Engineer: How does the starting nanobody sit on its target, a DUF427 domain-containing protein from leotiomyceta?

Target: MPHVTATFNGKVIAEAEKWEYVEGNIYFPPDSVDQSVLSKSRLTTSCPWKGMASYYNINVDGKEAQDAAWYYPEPLTDKAAPIKDHVAFCR

Starting nanobody: EVQLQASGGGLVQAGGSLRLSCAASRSFFIFYTMGWYRQAPGKQRELVASITSDGRTNYPDSVKGRFAISRDNAENTVYLQMNSLKPEDTAVYYCNTRVRAGGEFWGQGTQVTVSS

Analyst: All structures and binding effects here are predictions from evaluating modelled interfaces, not measurements. In the binder's CDR3 loop, Arg100 makes a backbone hydrogen bond to target Asn25 and lies against Trp70 and Cys90. Binder Ala101 makes backbone hydrogen bonds to target Lys50 and Tyr72 and also meets Trp70. Binder Val99 and Phe105 rest on target Thr45. In CDR1, Arg26 touches target Leu43 and forms a salt bridge with Asp67, which binder Ile30 also contacts. Numbering is sequential along each chain.

Engineer: What does changing binder arginine 100 to phenylalanine do, beside target Asn25, Trp70 and Cys90?

Analyst: It is predicted to diminish binding sharply. No reliable pose emerges, so phenylalanine apparently cannot supply what the longer, charged arginine does.

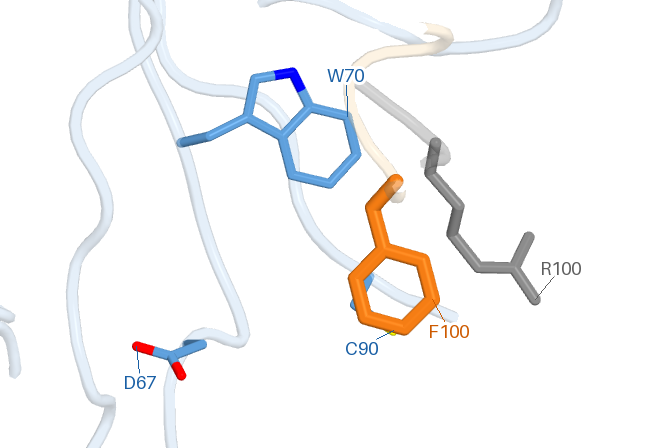
Arginine 100 to phenylalanine, with the old side chain gray, the new one orange, and target Asp67, Trp70 and Cys90 blue. Only one of the repeated predictions is pictured each time, with dashes for its possible hydrogen bonds; the text follows the consensus of the predictions, so the two can differ.

Engineer: And phenylalanine 29 to serine? That ring only grazes target Cys90.

Analyst: This replacement is predicted to boost binding, and the design becomes the reference, our baseline for further changes. Serine also grazes Cys90, while binder Ile30 loses target Asp67. The contacts don't explain the gain.

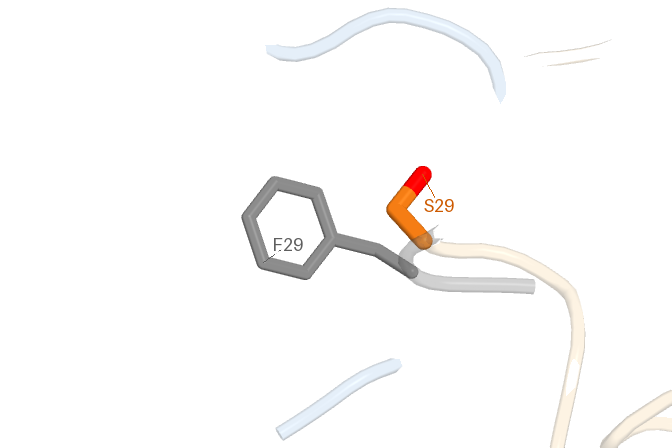
Phenylalanine 29 to serine, with no target residue near enough to draw.

Engineer: What about valine 99 to histidine with alanine 101 to leucine? Valine touches target Thr45, and alanine meets Lys50, Trp70 and Tyr72.

Analyst: Together they are predicted to diminish binding greatly, and the pose becomes uncertain. Either larger side chain could crowd the loop off the target.

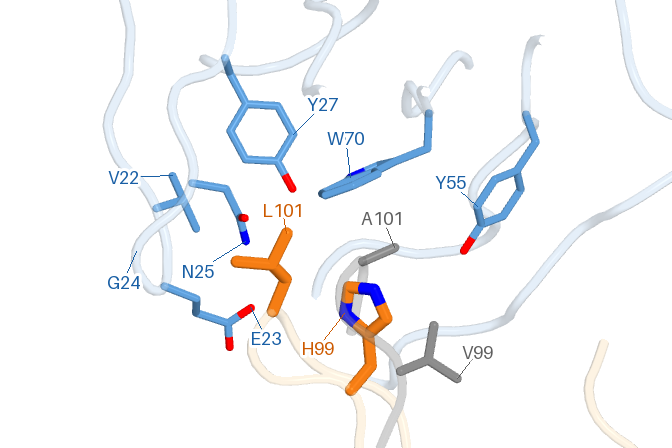
Valine 99 to histidine and alanine 101 to leucine, overlaid on the reference pose near target Asn25, Tyr27, Tyr55 and Trp70.

Engineer: Suppose we change isoleucine 30 to alanine and valine 99 to leucine. They currently contact target Leu43 and Thr45, respectively.

Analyst: That is predicted to diminish binding markedly. Leucine keeps Thr45 and binder Ser29 gains a hydrogen bond to the backbone of target Gln66, but alanine only brushes target Tyr55, Asp67 and Cys90. Lost hydrophobic packing may matter, though neither replacement is isolated.

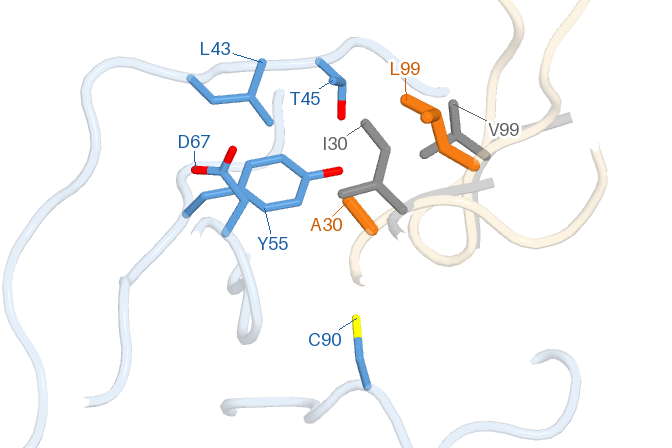
Isoleucine 30 to alanine and valine 99 to leucine, with target Leu43, Thr45, Tyr55, Asp67 and Cys90.

Engineer: How about serine 29 to phenylalanine, near target Cys90, plus valine 99 to threonine, on target Thr45?

Analyst: The pair is predicted to diminish binding severely, leaving no dependable pose. The starting design docks with Phe29, so suspicion falls on threonine, which puts a polar hydroxyl where valine has a methyl.

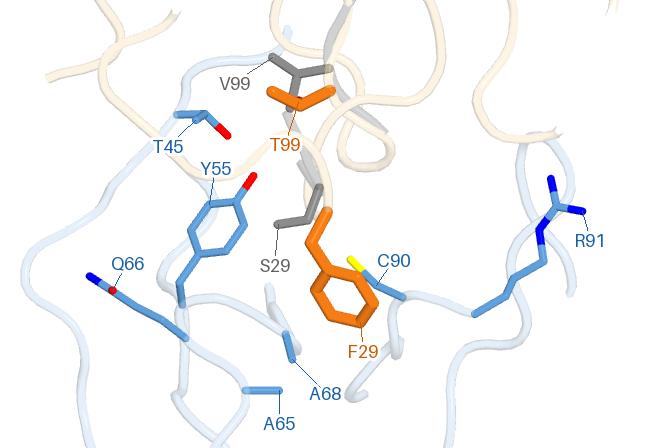
Serine 29 to phenylalanine and valine 99 to threonine, with target Thr45, Tyr55, Gln66 and Cys90.

Engineer: Binder Arg26 now touches target Leu43 and sits near Arg42, while binder Gly103 skims target Ser46, Cys47 and Pro48. What of arginine 26 to tryptophan with glycine 103 to phenylalanine?

Analyst: This design is predicted to diminish binding greatly and cannot be placed reliably. Either bulky ring might be hard to accommodate.

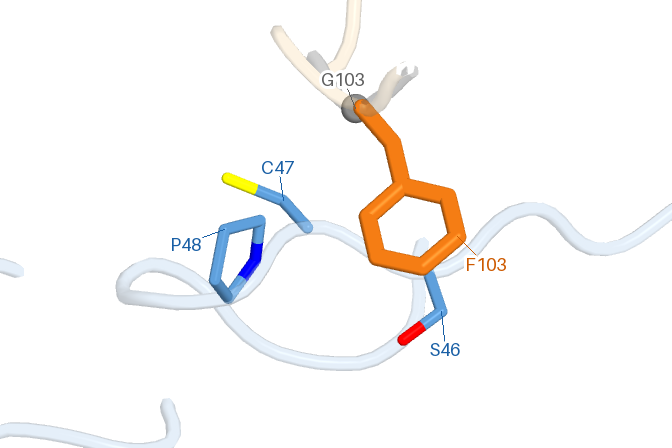
Glycine 103 to phenylalanine, overlaid on the reference pose beside target Ser46, Cys47 and Pro48.

Engineer: Take arginine 100 to lysine, against target Trp70 and Cys90, with glycine 103 to glutamate, by target Cys47.

Analyst: These are predicted to diminish binding steeply. No trustworthy pose results. Lysine keeps the charge but lacks arginine's flat end, and glutamate adds bulk and charge, so either could be responsible.

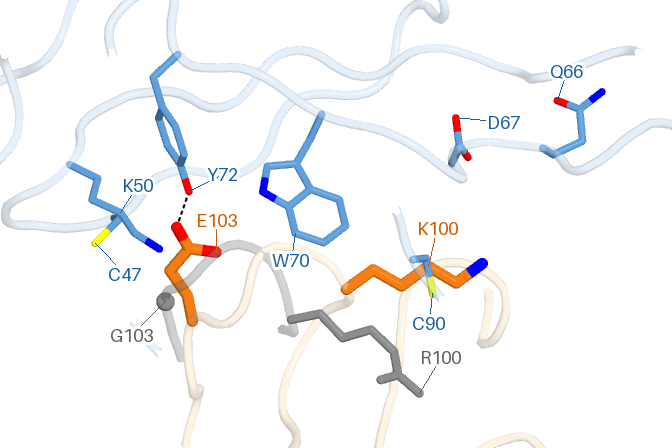
Arginine 100 to lysine and glycine 103 to glutamate, with target Cys47, Lys50, Trp70 and Cys90.

Engineer: And glycine 103 to threonine alone, alongside target Ser46 through Pro48?

Analyst: By itself it is predicted to diminish binding sharply, with no settled pose. Despite its light contacts, glycine may provide clearance or a backbone shape that branched threonine cannot.

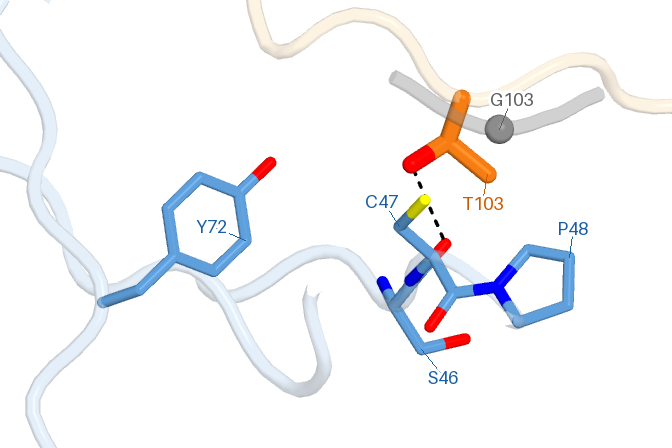
Glycine 103 to threonine, with target Ser46, Cys47, Pro48 and Tyr72.

Engineer: What if valine 99 to threonine accompanies glycine 102 to alanine? Both border target Thr45, and the glycine also brushes Ser46, Cys47, Lys50 and Tyr72.

Analyst: The combination is predicted to diminish binding heavily, and its placement is unreliable. An added methyl might crowd that spot, but threonine is already suspect.

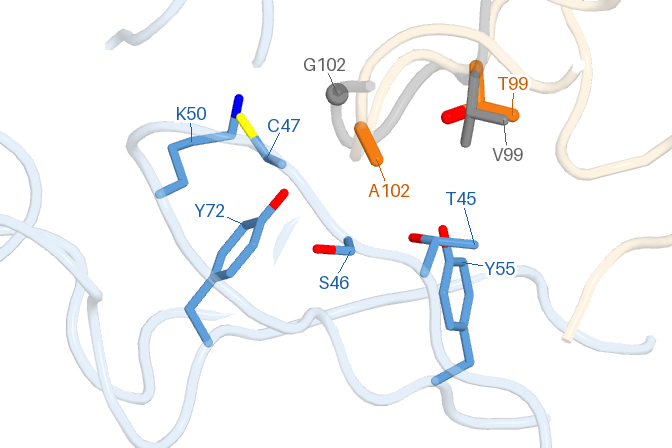
Valine 99 to threonine and glycine 102 to alanine, with target Thr45, Cys47, Lys50 and Tyr72.

Engineer: How does serine 29 to asparagine fare, given serine's faint contact with target Cys90?

Analyst: Predicted binding is essentially unchanged, so the reference keeps serine. Asparagine hydrogen bonds to the backbone of target Gln66, perhaps merely repaying the cost of displacing water.

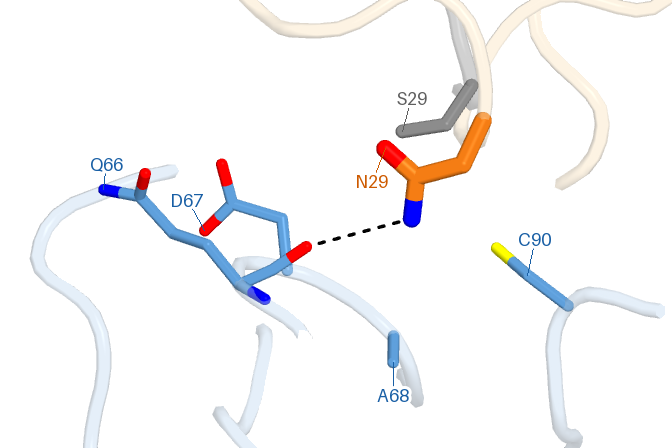
Serine 29 to asparagine, with target Gln66, Asp67, Ala68 and Cys90.

Engineer: And arginine 26 to lysine, on target Leu43 and near Arg42?

Analyst: It is predicted to leave binding about level and isn't kept. Lysine retains Leu43 without the close approach to positively charged Arg42. The hydrocarbon stretch both side chains share may be what counts.

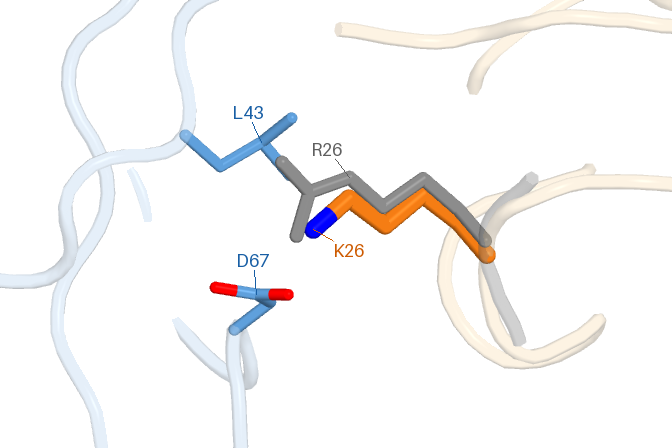
Arginine 26 to lysine, with target Leu43 and Asp67.

Engineer: Consider arginine 26 to valine, at target Leu43, with arginine 100 to tryptophan, at target Asn25, Trp70 and Cys90.

Analyst: This design is predicted to boost binding and becomes the reference. Those contacts persist, tryptophan adds target Arg91, and binder Ile30 gains target Asp67 and Cys90. Valine may relieve repulsion from target Arg42, while tryptophan's broad indole may cover surface that phenylalanine cannot. Neither earns the credit alone.

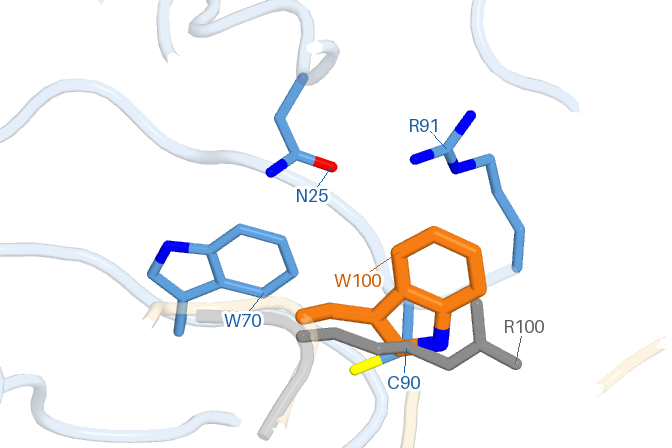
Arginine 100 to tryptophan, with target Asn25, Trp70, Cys90 and Arg91.

Engineer: What about phenylalanine 28 to leucine with threonine 33 to arginine? Neither original residue consistently touches the target.

Analyst: The pair is predicted to boost binding, so both enter the reference. Neither new residue makes lasting contact, and binder Ile30 loses target Asp67, leaving the improvement unexplained.

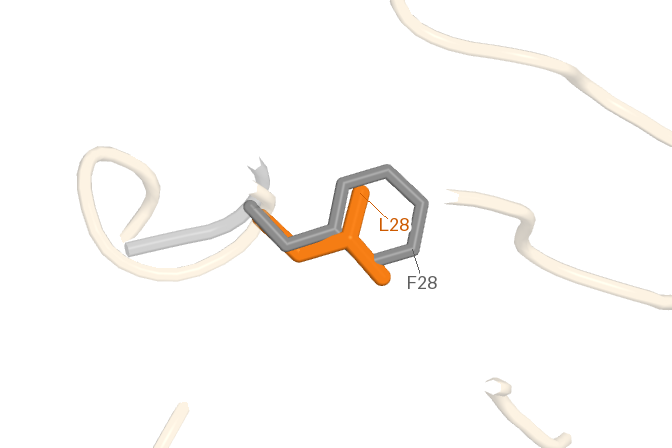
Phenylalanine 28 to leucine, with no target residue within drawing range.

Engineer: Then valine 26 to isoleucine, on target Leu43, with alanine 101 to isoleucine, among target Lys50, Trp70 and Tyr72?

Analyst: They are predicted to diminish binding drastically, with no credible pose. Binder position 26 accepts longer residues such as lysine, so crowding at 101 seems likelier.

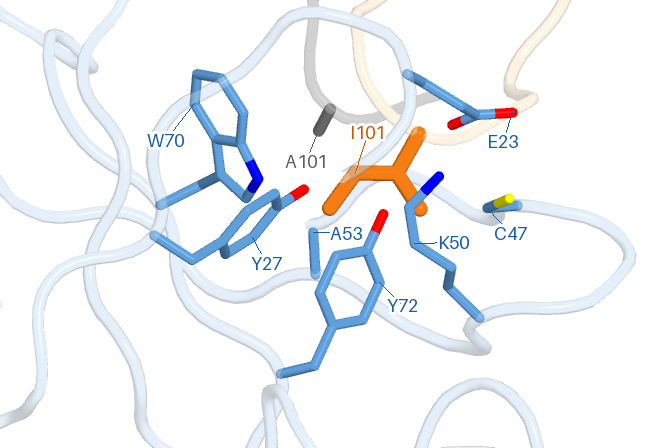
Alanine 101 to isoleucine, overlaid on the reference pose near target Tyr27, Lys50, Trp70 and Tyr72.

Engineer: Binder Trp100 lies against target Trp70, Cys90 and Arg91, and binder Gly102 skims target Cys47 and its neighbours. What follows from tryptophan 100 to leucine plus glycine 102 to phenylalanine?

Analyst: That design is predicted to diminish binding greatly. Its pose is unresolved, but lost surface from leucine and crowding from phenylalanine are both plausible.

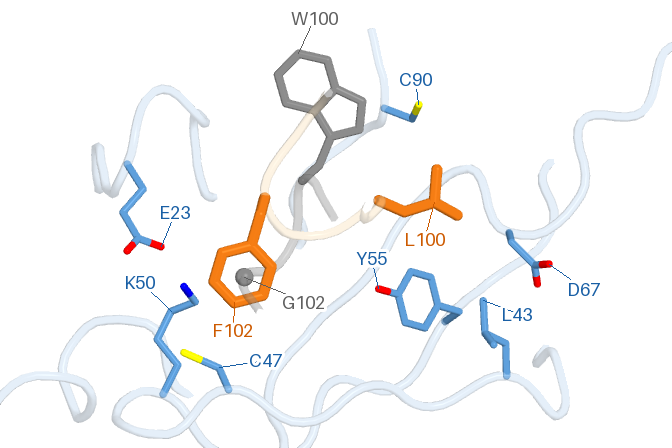
Tryptophan 100 to leucine and glycine 102 to phenylalanine, with target Cys47, Lys50, Tyr55 and Cys90.

Engineer: And alanine 101 to leucine alone, at target Lys50, Trp70 and Tyr72?

Analyst: This one replacement is predicted to diminish binding severely, and docking becomes uncertain. Every design enlarging this alanine fares similarly, suggesting that its backbone needs a small side chain to get within hydrogen-bonding distance.

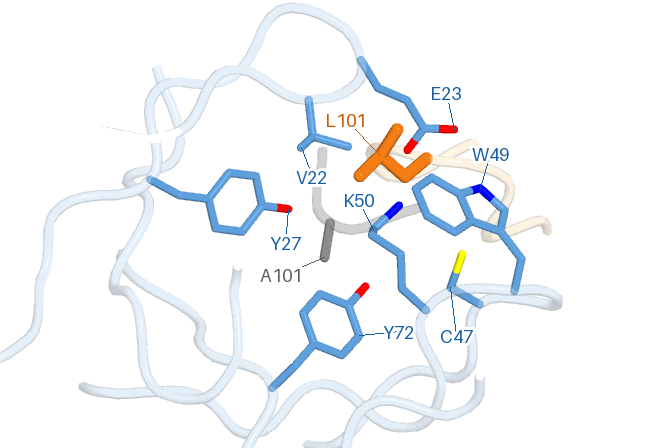
Alanine 101 to leucine, overlaid on the reference pose near target Tyr27, Trp49, Lys50 and Tyr72.

Engineer: What does tyrosine 32 to lysine do? The tyrosine has no persistent target contact.

Analyst: Binding is predicted to stay much the same, so tyrosine remains. Lysine grazes target Glu23, and binder Ile30 regains target Asp67. The opposite charges may meet too loosely to help.

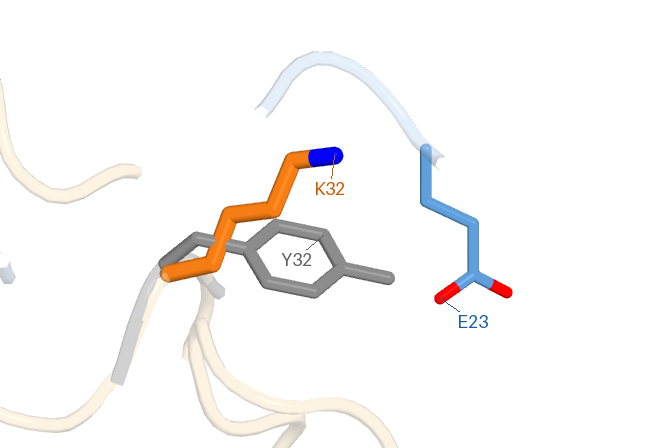
Tyrosine 32 to lysine, with target Glu23.

Engineer: Which design comes out best overall?

Analyst: The one carrying arginine 26 to valine, phenylalanine 28 to leucine, phenylalanine 29 to serine, threonine 33 to arginine and arginine 100 to tryptophan. This set is predicted to boost binding greatly over the start, with a confidently modelled interface.

Final sequence: EVQLQASGGGLVQAGGSLRLSCAASVSLSIFYRMGWYRQAPGKQRELVASITSDGRTNYPDSVKGRFAISRDNAENTVYLQMNSLKPEDTAVYYCNTRVWAGGEFWGQGTQVTVSS

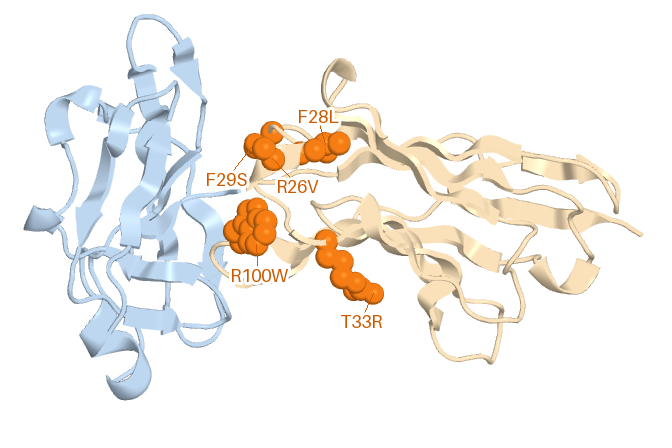
The final complex, with the target pale blue, the binder pale orange, and side chains differing from the start as orange spheres.

Engineer: So what does this target want from a binder?

Analyst: The predictions favor a CDR3 with one broad side chain followed by very small ones. Binder Trp100 covers target Trp70, Cys90 and Arg91 and makes a backbone hydrogen bond to Asn25. Binder Ala101 makes backbone hydrogen bonds to target Lys50 and Tyr72. Keep binder Gly103 and, on less direct evidence, Gly102 and Val99.

Around that core, they favor hydrophobic support: binder Val26 and Ile30 on target Leu43, and binder Phe105 on target Thr45. Binder Ser29 and the Leu28 and Arg33 pair are also favored, for unclear reasons. In the binder, avoid phenylalanine at 100 and added bulk from 101 through 103, and don't expect an extra polar contact at 29 or 32 to be enough to boost binding.